# Shaping a nanobody against UPF0235 protein DDW89_07545

The target is DDW89_07545, a UPF0235 family protein from Gammaproteobacteria. Its binding site combines two helical stretches with the C-terminal tail, offering aromatic, acidic and basic side chains.

Target sequence, possibly a single domain: MPPDMFYRWDGPDMILALQVQPSARRMGIIGPYGDRLKIAIAAPANKGRANQQLLRWLAEALDLPLQQFELVQGATSRAKRIRIRNAPPLLAQRLRHWDRMP

Starting nanobody (VHH): QVQLVESGGGLVQAGGTLKLSCAASGSISNAFTLAWYRQAPGKQRELVASIDKRGFEAYADSVKGRFTISKDNAENTLYLRMNSLKPEDTAVYYCKALLLLSYGSTKYWGQGTQVTVSS

Folding the sequences together gives this model.
Amino acid sequence: MPPDMFYRWDGPDMILALQVQPSARRMGIIGPYGDRLKIAIAAPANKGRANQQLLRWLAEALDLPLQQFELVQGATSRAKRIRIRNAPPLLAQRLRHWDRMP
Amino acid sequence: QVQLVESGGGLVQAGGTLKLSCAASGSISNAFTLAWYRQAPGKQRELVASIDKRGFEAYADSVKGRFTISKDNAENTLYLRMNSLKPEDTAVYYCKALLLLSYGSTKYWGQGTQVTVSS
């Protein structure tokens, strides 16, 4: 049985459960936060800026088109869920150790 | 500025082995991700293998068990060892480095090296 994970498959899509820390010095993975991955966001907590920066950072880090990423929960909350549409199957391998990268 | 130059491609018979190298003009030790992609004629470029900053590897299903990605930070070089090559592996192979910085990110691509596997 795999360990608790901040990501799960939903058909062809992948769902990420994230906790955002806004107004950080730099973007990056902080580590596990319950069943979520805590991510630092450099942008202030202004709704559009932090969300946009998060999606762009994820798309760059995972090397997928930004158009595949959708914020599906938590537009005004630090606790967010992101859908990655039609995620490649190897994405789980790439994400498996993200909670251990810092 | 980092420049990436691939080498080690060529013509090989099916079942053979090749080792690709990607020499970087600067340090790649802090790259968030280093990866090999390939593009066959008439097809879209696909991720073959990646290795992240902590050394965790990922492979496409089509190459798992046959290909091995590795890096040598002291030589600023990324490798792809390809065993049990099949004609379906014929493609131009590209290396890529993703660097995440405090105020942005930068991607670097090599120009590619041709791998041709004859039946």
């Amino acid at each position: 049985m795999p360990p608790d994970m901040f990501y799960r498959w939903d058909g062809p899509d992948m769902i990420l459960a994230l906790q955002v820390q806004p107004s950080a010095r730099r973007m990056g993975i902080i580590g596990p936060y319950g069943d979520r991955l805590k991510i630092a966001i450099a942008a202030p907590a202004n709704k559009g800026r932090a969300n946009q920066q998060l999606l762009r950072w994820l798309a760059e880090a995972l090397d997928l088109p930004l158009q595949q990423f959708e914020l599906v929960q938590g537009a005004t909350s630090r606790a967010k869920r992101i859908r990655i549409r039609n995620a490649p199957p190897l994405l789980a391998q790439r994400l498996r150790h993200w909670d251990r990268m810092p | 500025q980092v420049q990436l130059v691939e080498s080690g491609g060529g013509l090989v018979q099916a079942g053979g082995t090749l080792k690709l190298s990607c020499a970087a003009s600067g340090s790649i030790s802090n790259a968030f991700t280093l990866a090999w992609y390939r593009q066959a004629p008439g097809k879209q470029r696909e991720l073959v293998a990646s290795i992240d900053k902590r050394g965790f590897e990922a492979y496409a299903d089509s190459v798992k068990g046959r290909f091995t990605i590795s890096k040598d930070n002291a030589e600023n070089t990324l490798y792809l060892r390809m065993n049990s090559l099949k004609p379906e592996d014929t493609a131009v192979y590209y290396c890529k480095a993703l660097l995440l910085l405090s105020y942005g990110s930068t991607k670097y691509w090599g120009q590619g090296t041709q791998v041709t596997v004859s039946s």

Numbering runs sequentially along each chain, without an antibody scheme. All structures and binding effects here are computed, and only experiments could confirm them. Each variant is built from and compared with the baseline, the best design so far.

## CDR2 and the target's C-terminal region

The first variant pairs Phe56Tyr with Tyr59Asn in CDR2. Binder Phe56 rests against target His97, while Tyr59 hydrogen-bonds through its backbone to target Gln93. The variant ranks about level, so the baseline stays. Tyr56 touches target His97 and Arg100, and Asn59 keeps the bond, probably because a backbone contact asks little of the side chain.

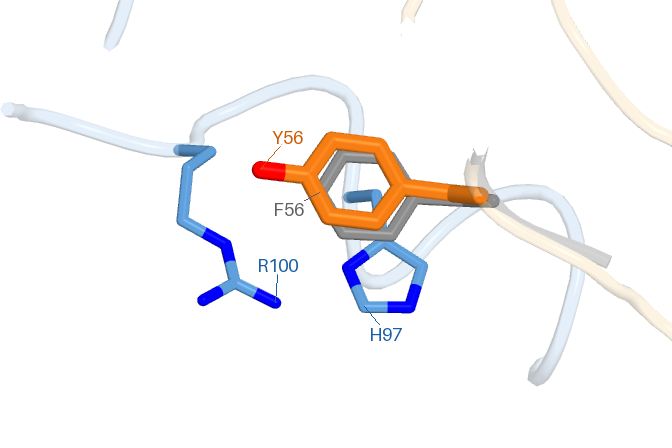
Phe56Tyr beside target His97 and Arg100, with the old side chain gray, the new one orange and target residues blue. These views use one predicted model apiece and draw its polar contacts as dashes; the text follows the consensus of the predictions, so the two can differ.

Asp52Tyr replaces a CDR2 residue that only grazes target Met101. The variant ranks far worse, and no reliable binding pose emerges. So light a contact does not explain the drop, though a large ring may not fit where a short acid sits.

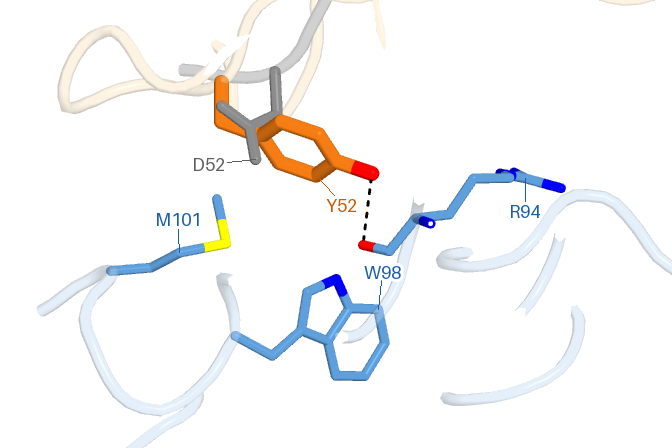
Asp52Tyr with target Arg94, Trp98 and Met101.

Next, Asp52Ser accompanies Ala58Val, which changes a CDR2 residue lying against target Gln93. This pair is far inferior by the score, and its placement is uncertain. Serine adds no bulk, so the lost carboxylate may matter, but the branched valine could equally be responsible.

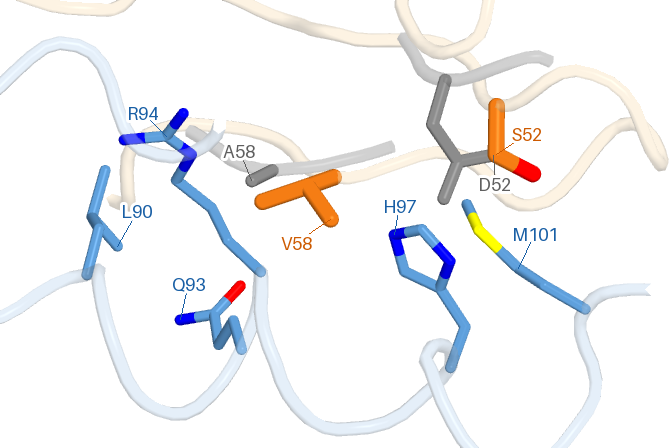
Ala58Val and Asp52Ser with target Leu90, Gln93, Arg94, His97 and Met101.

Asp52Gly removes the same acidic side chain, while Ser105Leu replaces a CDR3 serine hydrogen-bonded to target Glu60. The predicted effect is strongly negative, again without a dependable pose. Glycine may loosen CDR2, and leucine cannot make serine's side-chain bond; their effects cannot be separated.

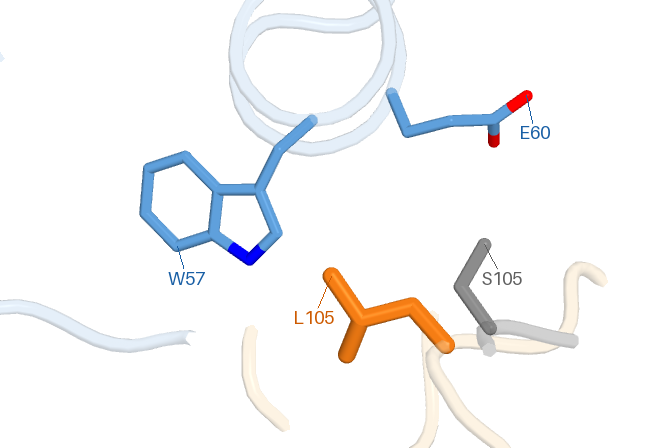
Ser105Leu near target Trp57 and Glu60, with the variant laid onto the baseline's pose.

Arg54Asn and Phe56Tyr alter CDR2 residues that lean on target Met101 and His97, respectively. The modelled interaction is essentially unchanged, and the baseline is retained. Asn54 hydrogen-bonds to the backbone of target Arg100, Tyr56 stays on His97, and binder Lys53 now meets Met101. The new contacts appear merely to compensate for the old.

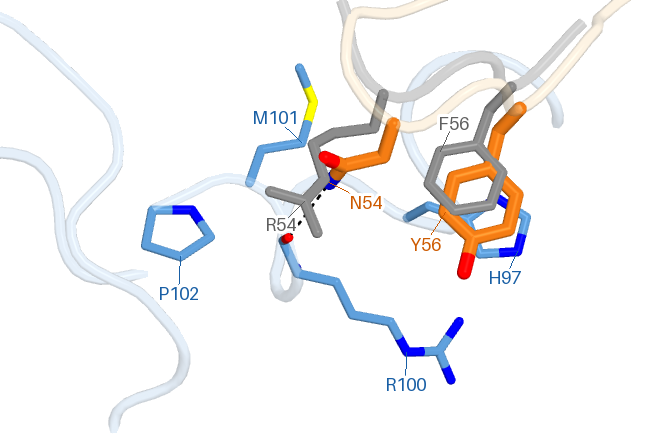
Arg54Asn and Phe56Tyr with target His97, Arg100, Met101 and Pro102.

Phe56Arg replaces the ring on target His97, together with Tyr59Asn at the backbone contact to target Gln93. The variant ranks lower. Arg56 still touches His97 and bonds to the target backbone at His97 and Arg100, while Asn59 keeps its bond. Since Asn59 was tolerated alongside Tyr56, arginine is the likelier cause, perhaps because it brings a flexible positive side chain near target Arg100.

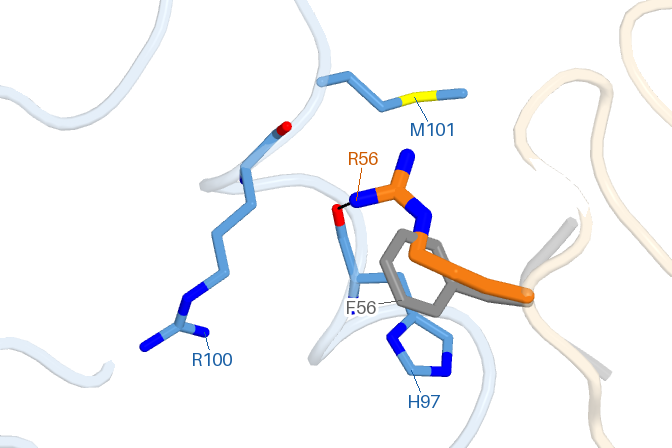
Phe56Arg with target His97, Arg100 and Met101.

## CDR3 on the Trp57 helix, and CDR2 alongside

Leu100Met changes the CDR3 residue seated on target Trp57 and Ala61. The modelled interaction gets stronger, making this the new baseline. Met100 keeps the same partners, and binder Phe32 in CDR1 gains contact with target Ile29 and Trp57. An unbranched, adaptable side chain may let this hydrophobic cluster settle more closely.

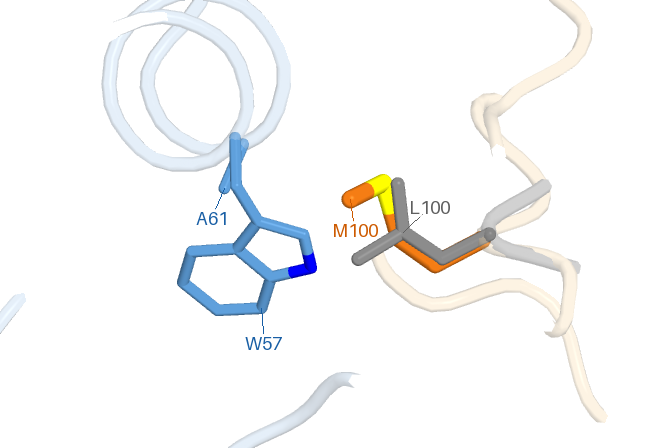
Leu100Met with target Trp57 and Ala61.

Met100Phe changes that residue again, and Phe56Ser removes the binder ring lying on target His97. The variant is superior by the score, and both mutations are carried forward. Phe100 covers target Trp57, Glu60 and Ala61, although binder Leu98 loses contact with Ala61. Ser56 nestles against target Arg94 and hydrogen-bonds to the backbone of Arg94 and His97.

Nearby, binder Asp52 now hydrogen-bonds to target Trp98, while binder Arg54 reaches target Ile29 and bonds to the Trp98 backbone. The small serine plausibly lets CDR2 approach more closely, but this variant alone cannot divide the credit between the mutations.

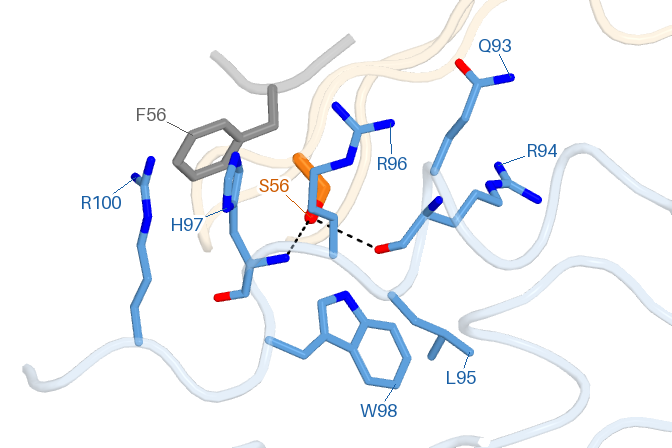
Phe56Ser with target Gln93, Arg94, Leu95, Arg96, His97, Trp98 and Arg100.

## The contacts around target Trp98

Asp52Tyr now replaces the hydrogen-bond partner of target Trp98, while Phe100Met removes the ring on target Trp57, Glu60 and Ala61. The variant ranks much lower and has no trustworthy pose. Methionine served well earlier, so suspicion falls mainly on Tyr52.

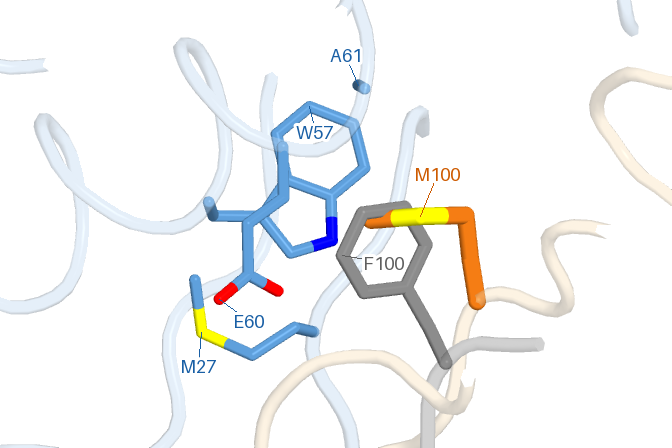
Phe100Met with target Met27, Trp57, Glu60 and Ala61.

Another variant combines Asp52Tyr, at the Trp98 contact, with Tyr103Phe, a CDR3 change at a residue that just brushes target Gln53. The predicted effect is heavily negative, and the binding arrangement is unresolved. Tyr52, already damaging alone, could account for this and hide any effect of Phe103.

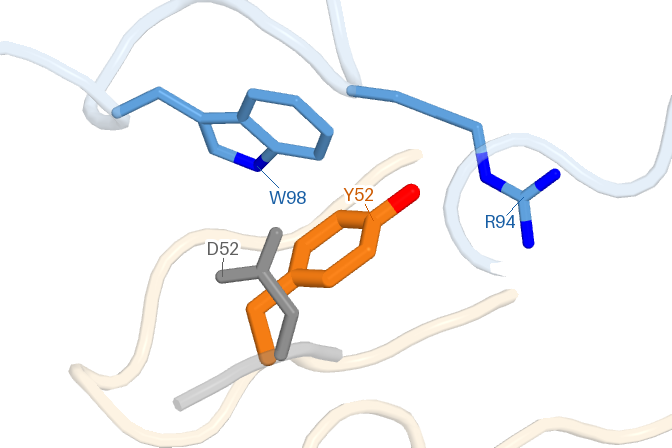
Asp52Tyr near target Arg94 and Trp98, with the variant laid onto the baseline's pose.

Thr33Ser trims a CDR1 residue in faint contact with target Ala61 and Arg94, and Asp52Tyr again replaces the aspartate bonded to Trp98. The modelled interaction gets much weaker. Ser33 makes no consistent contact, while Tyr52 both bonds to and lies against Trp98. However, binder Ser56 loses its hold on target Arg94, and framework Leu47 leaves target Leu90. The ring seems to fit only at its neighbours' expense.

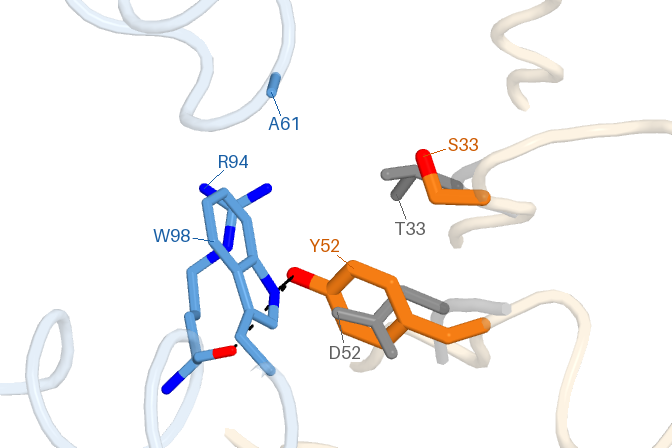
Asp52Tyr and Thr33Ser with target Ala61, Arg94 and Trp98.

Ser56Phe, on its own, replaces the serine bonded to the target backbone at Arg94 and His97. It ranks worse. Phe56 returns to His97, binder Asp52 and Arg54 lose their bonds to target Trp98, and Arg54 leaves Ile29. New packing of binder Phe32 and Asp52 on target Met101, and of Leu47 on Arg94, does not compensate. This isolates a benefit of Ser56 and suggests that it enables the surrounding hydrogen bonds.

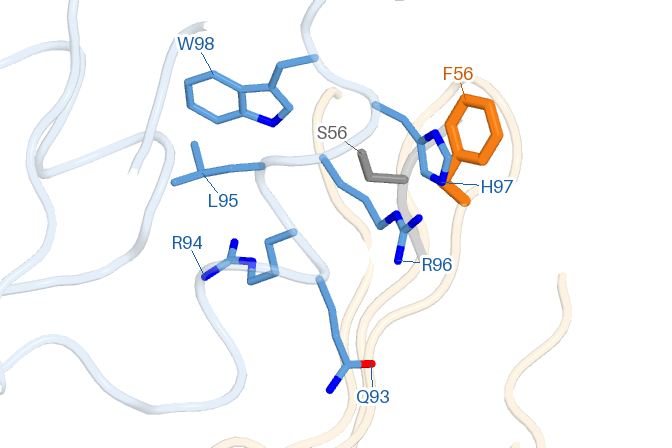
Ser56Phe with target Gln93, Arg94, Leu95, Arg96, His97 and Trp98.

Asp52Tyr is then made alone, changing only the residue hydrogen-bonded to target Trp98. By the score it is far inferior, and no convincing pose is found. This mutation is therefore enough to spoil the prediction in both the starting design and the current baseline.

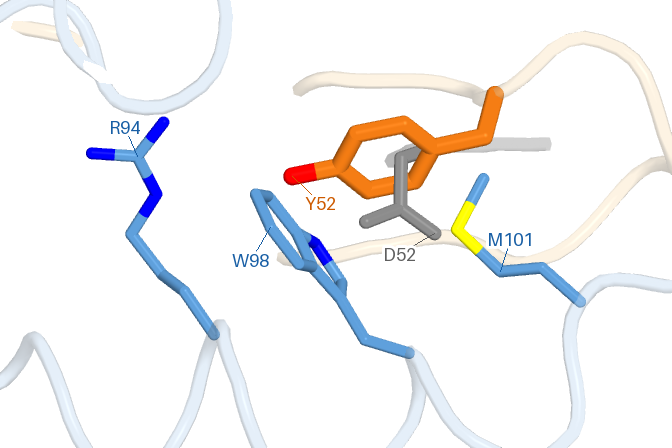
Asp52Tyr with target Arg94, Trp98 and Met101.

Ser56Phe, at the backbone contact with target Arg94 and His97, is paired with Tyr103Phe, at the light contact with target Gln53. The predicted effect is negative. Phe56 sits on His97 and Phe103 finds no stable partner. Binder Phe32 and Arg54 meet target Met101, and Leu98 meets Glu60, but the Asp52 and Arg54 bonds to Trp98 disappear again. The resemblance to Ser56Phe alone points to that mutation.

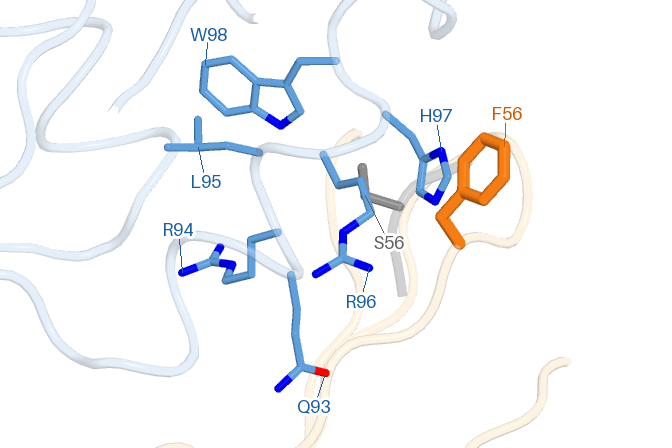
Ser56Phe with target Gln93, Arg94, Leu95, Arg96, His97 and Trp98.

Asp52Tyr and Ser56Phe together replace the short CDR2 residues bonded to target Trp98 and to the Arg94 and His97 backbone. The variant ranks far lower. Tyr52 bonds to Trp98 and the Arg94 backbone and lies against Trp98 and Met101, while Phe56 touches target His97 and Arg100. Binder Arg54 shifts from Ile29 and Trp98 to Met101. Plentiful contacts are no guarantee: the rings probably displace a better arrangement of the loop.

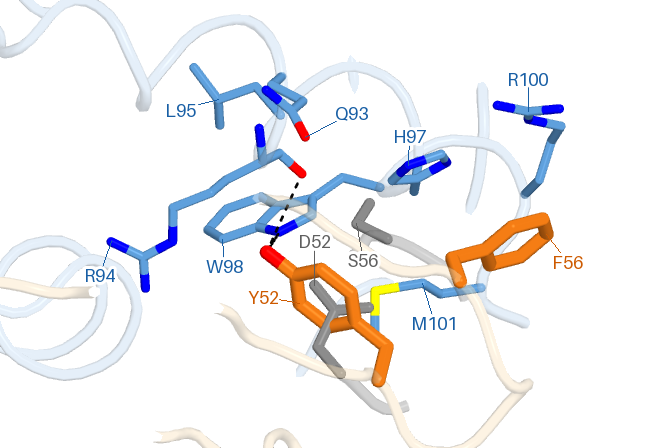
Ser56Phe and Asp52Tyr with target Gln93, Arg94, Leu95, His97, Trp98, Arg100 and Met101.

## The CDR3 ring beside target Glu60

Phe100Tyr adds a hydroxyl to the binder ring that covers target Trp57, Glu60 and Ala61. The modelled interaction gets far weaker, leaving no reliable pose to inspect. Leucine, methionine and phenylalanine are all accommodated here, so the hydroxyl may be too long or too polar for the space.

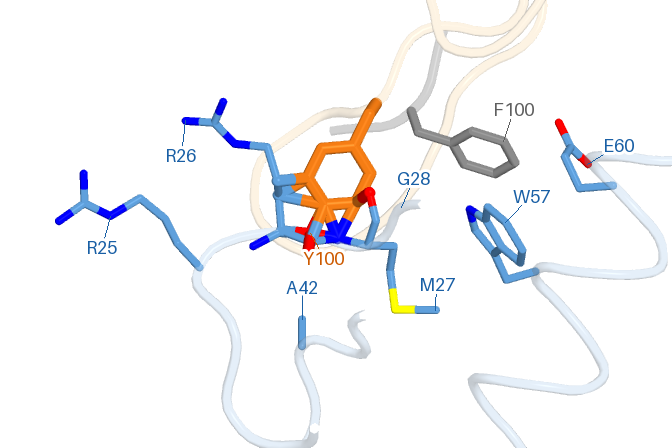
Phe100Tyr with target Arg25, Arg26, Met27, Gly28, Ala42, Trp57 and Glu60.

## The whole interface

The best design carries Phe56Ser and Leu100Phe, the latter reached by way of methionine. It ranks far better than the start, and its predicted interface is moderately confident.

Final sequence: QVQLVESGGGLVQAGGTLKLSCAASGSISNAFTLAWYRQAPGKQRELVASIDKRGSEAYADSVKGRFTISKDNAENTLYLRMNSLKPEDTAVYYCKALLFLSYGSTKYWGQGTQVTVSS

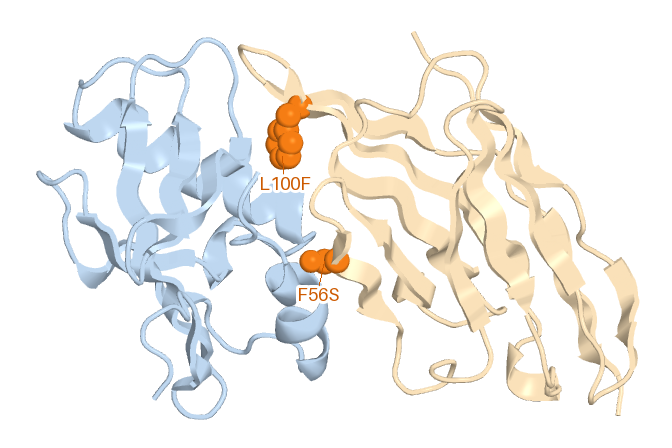
The final complex, with the target pale blue, the binder pale orange and side chains differing from the start shown as orange spheres.

The predictions favor nonpolar side chains over target Trp57 and Ala61. The best design places phenylalanine at binder position 100, supported by Phe32, which also reaches target Ile29 and Trp98. Methionine outranks leucine at position 100, while tyrosine is best avoided.

Along target Arg94 to Trp98, they favor short, polar CDR2 residues: Ser56 bonded to the helix backbone and Asp52 bonded to Trp98, with binder Arg54 reaching the backbone of the target's tail. Phenylalanine and probably arginine are poorer choices at position 56. Every variant replacing Asp52 ranks far worse, although only tyrosine was tested alone.

The modelled interface also retains polar partners for the target's acids: binder Tyr37 and Lys96 at Asp63, and Ser105 and Lys107 at Glu60. Binder Leu47 covers target Leu90, while Ala58 and the Tyr59 backbone meet Gln93. None of these was changed alone, so their individual worth is uncertain. Overall, the predictions favor hydrophobic cover on the Trp57 helix and a compact, hydrogen-bonding CDR2 without added bulk beside Trp98.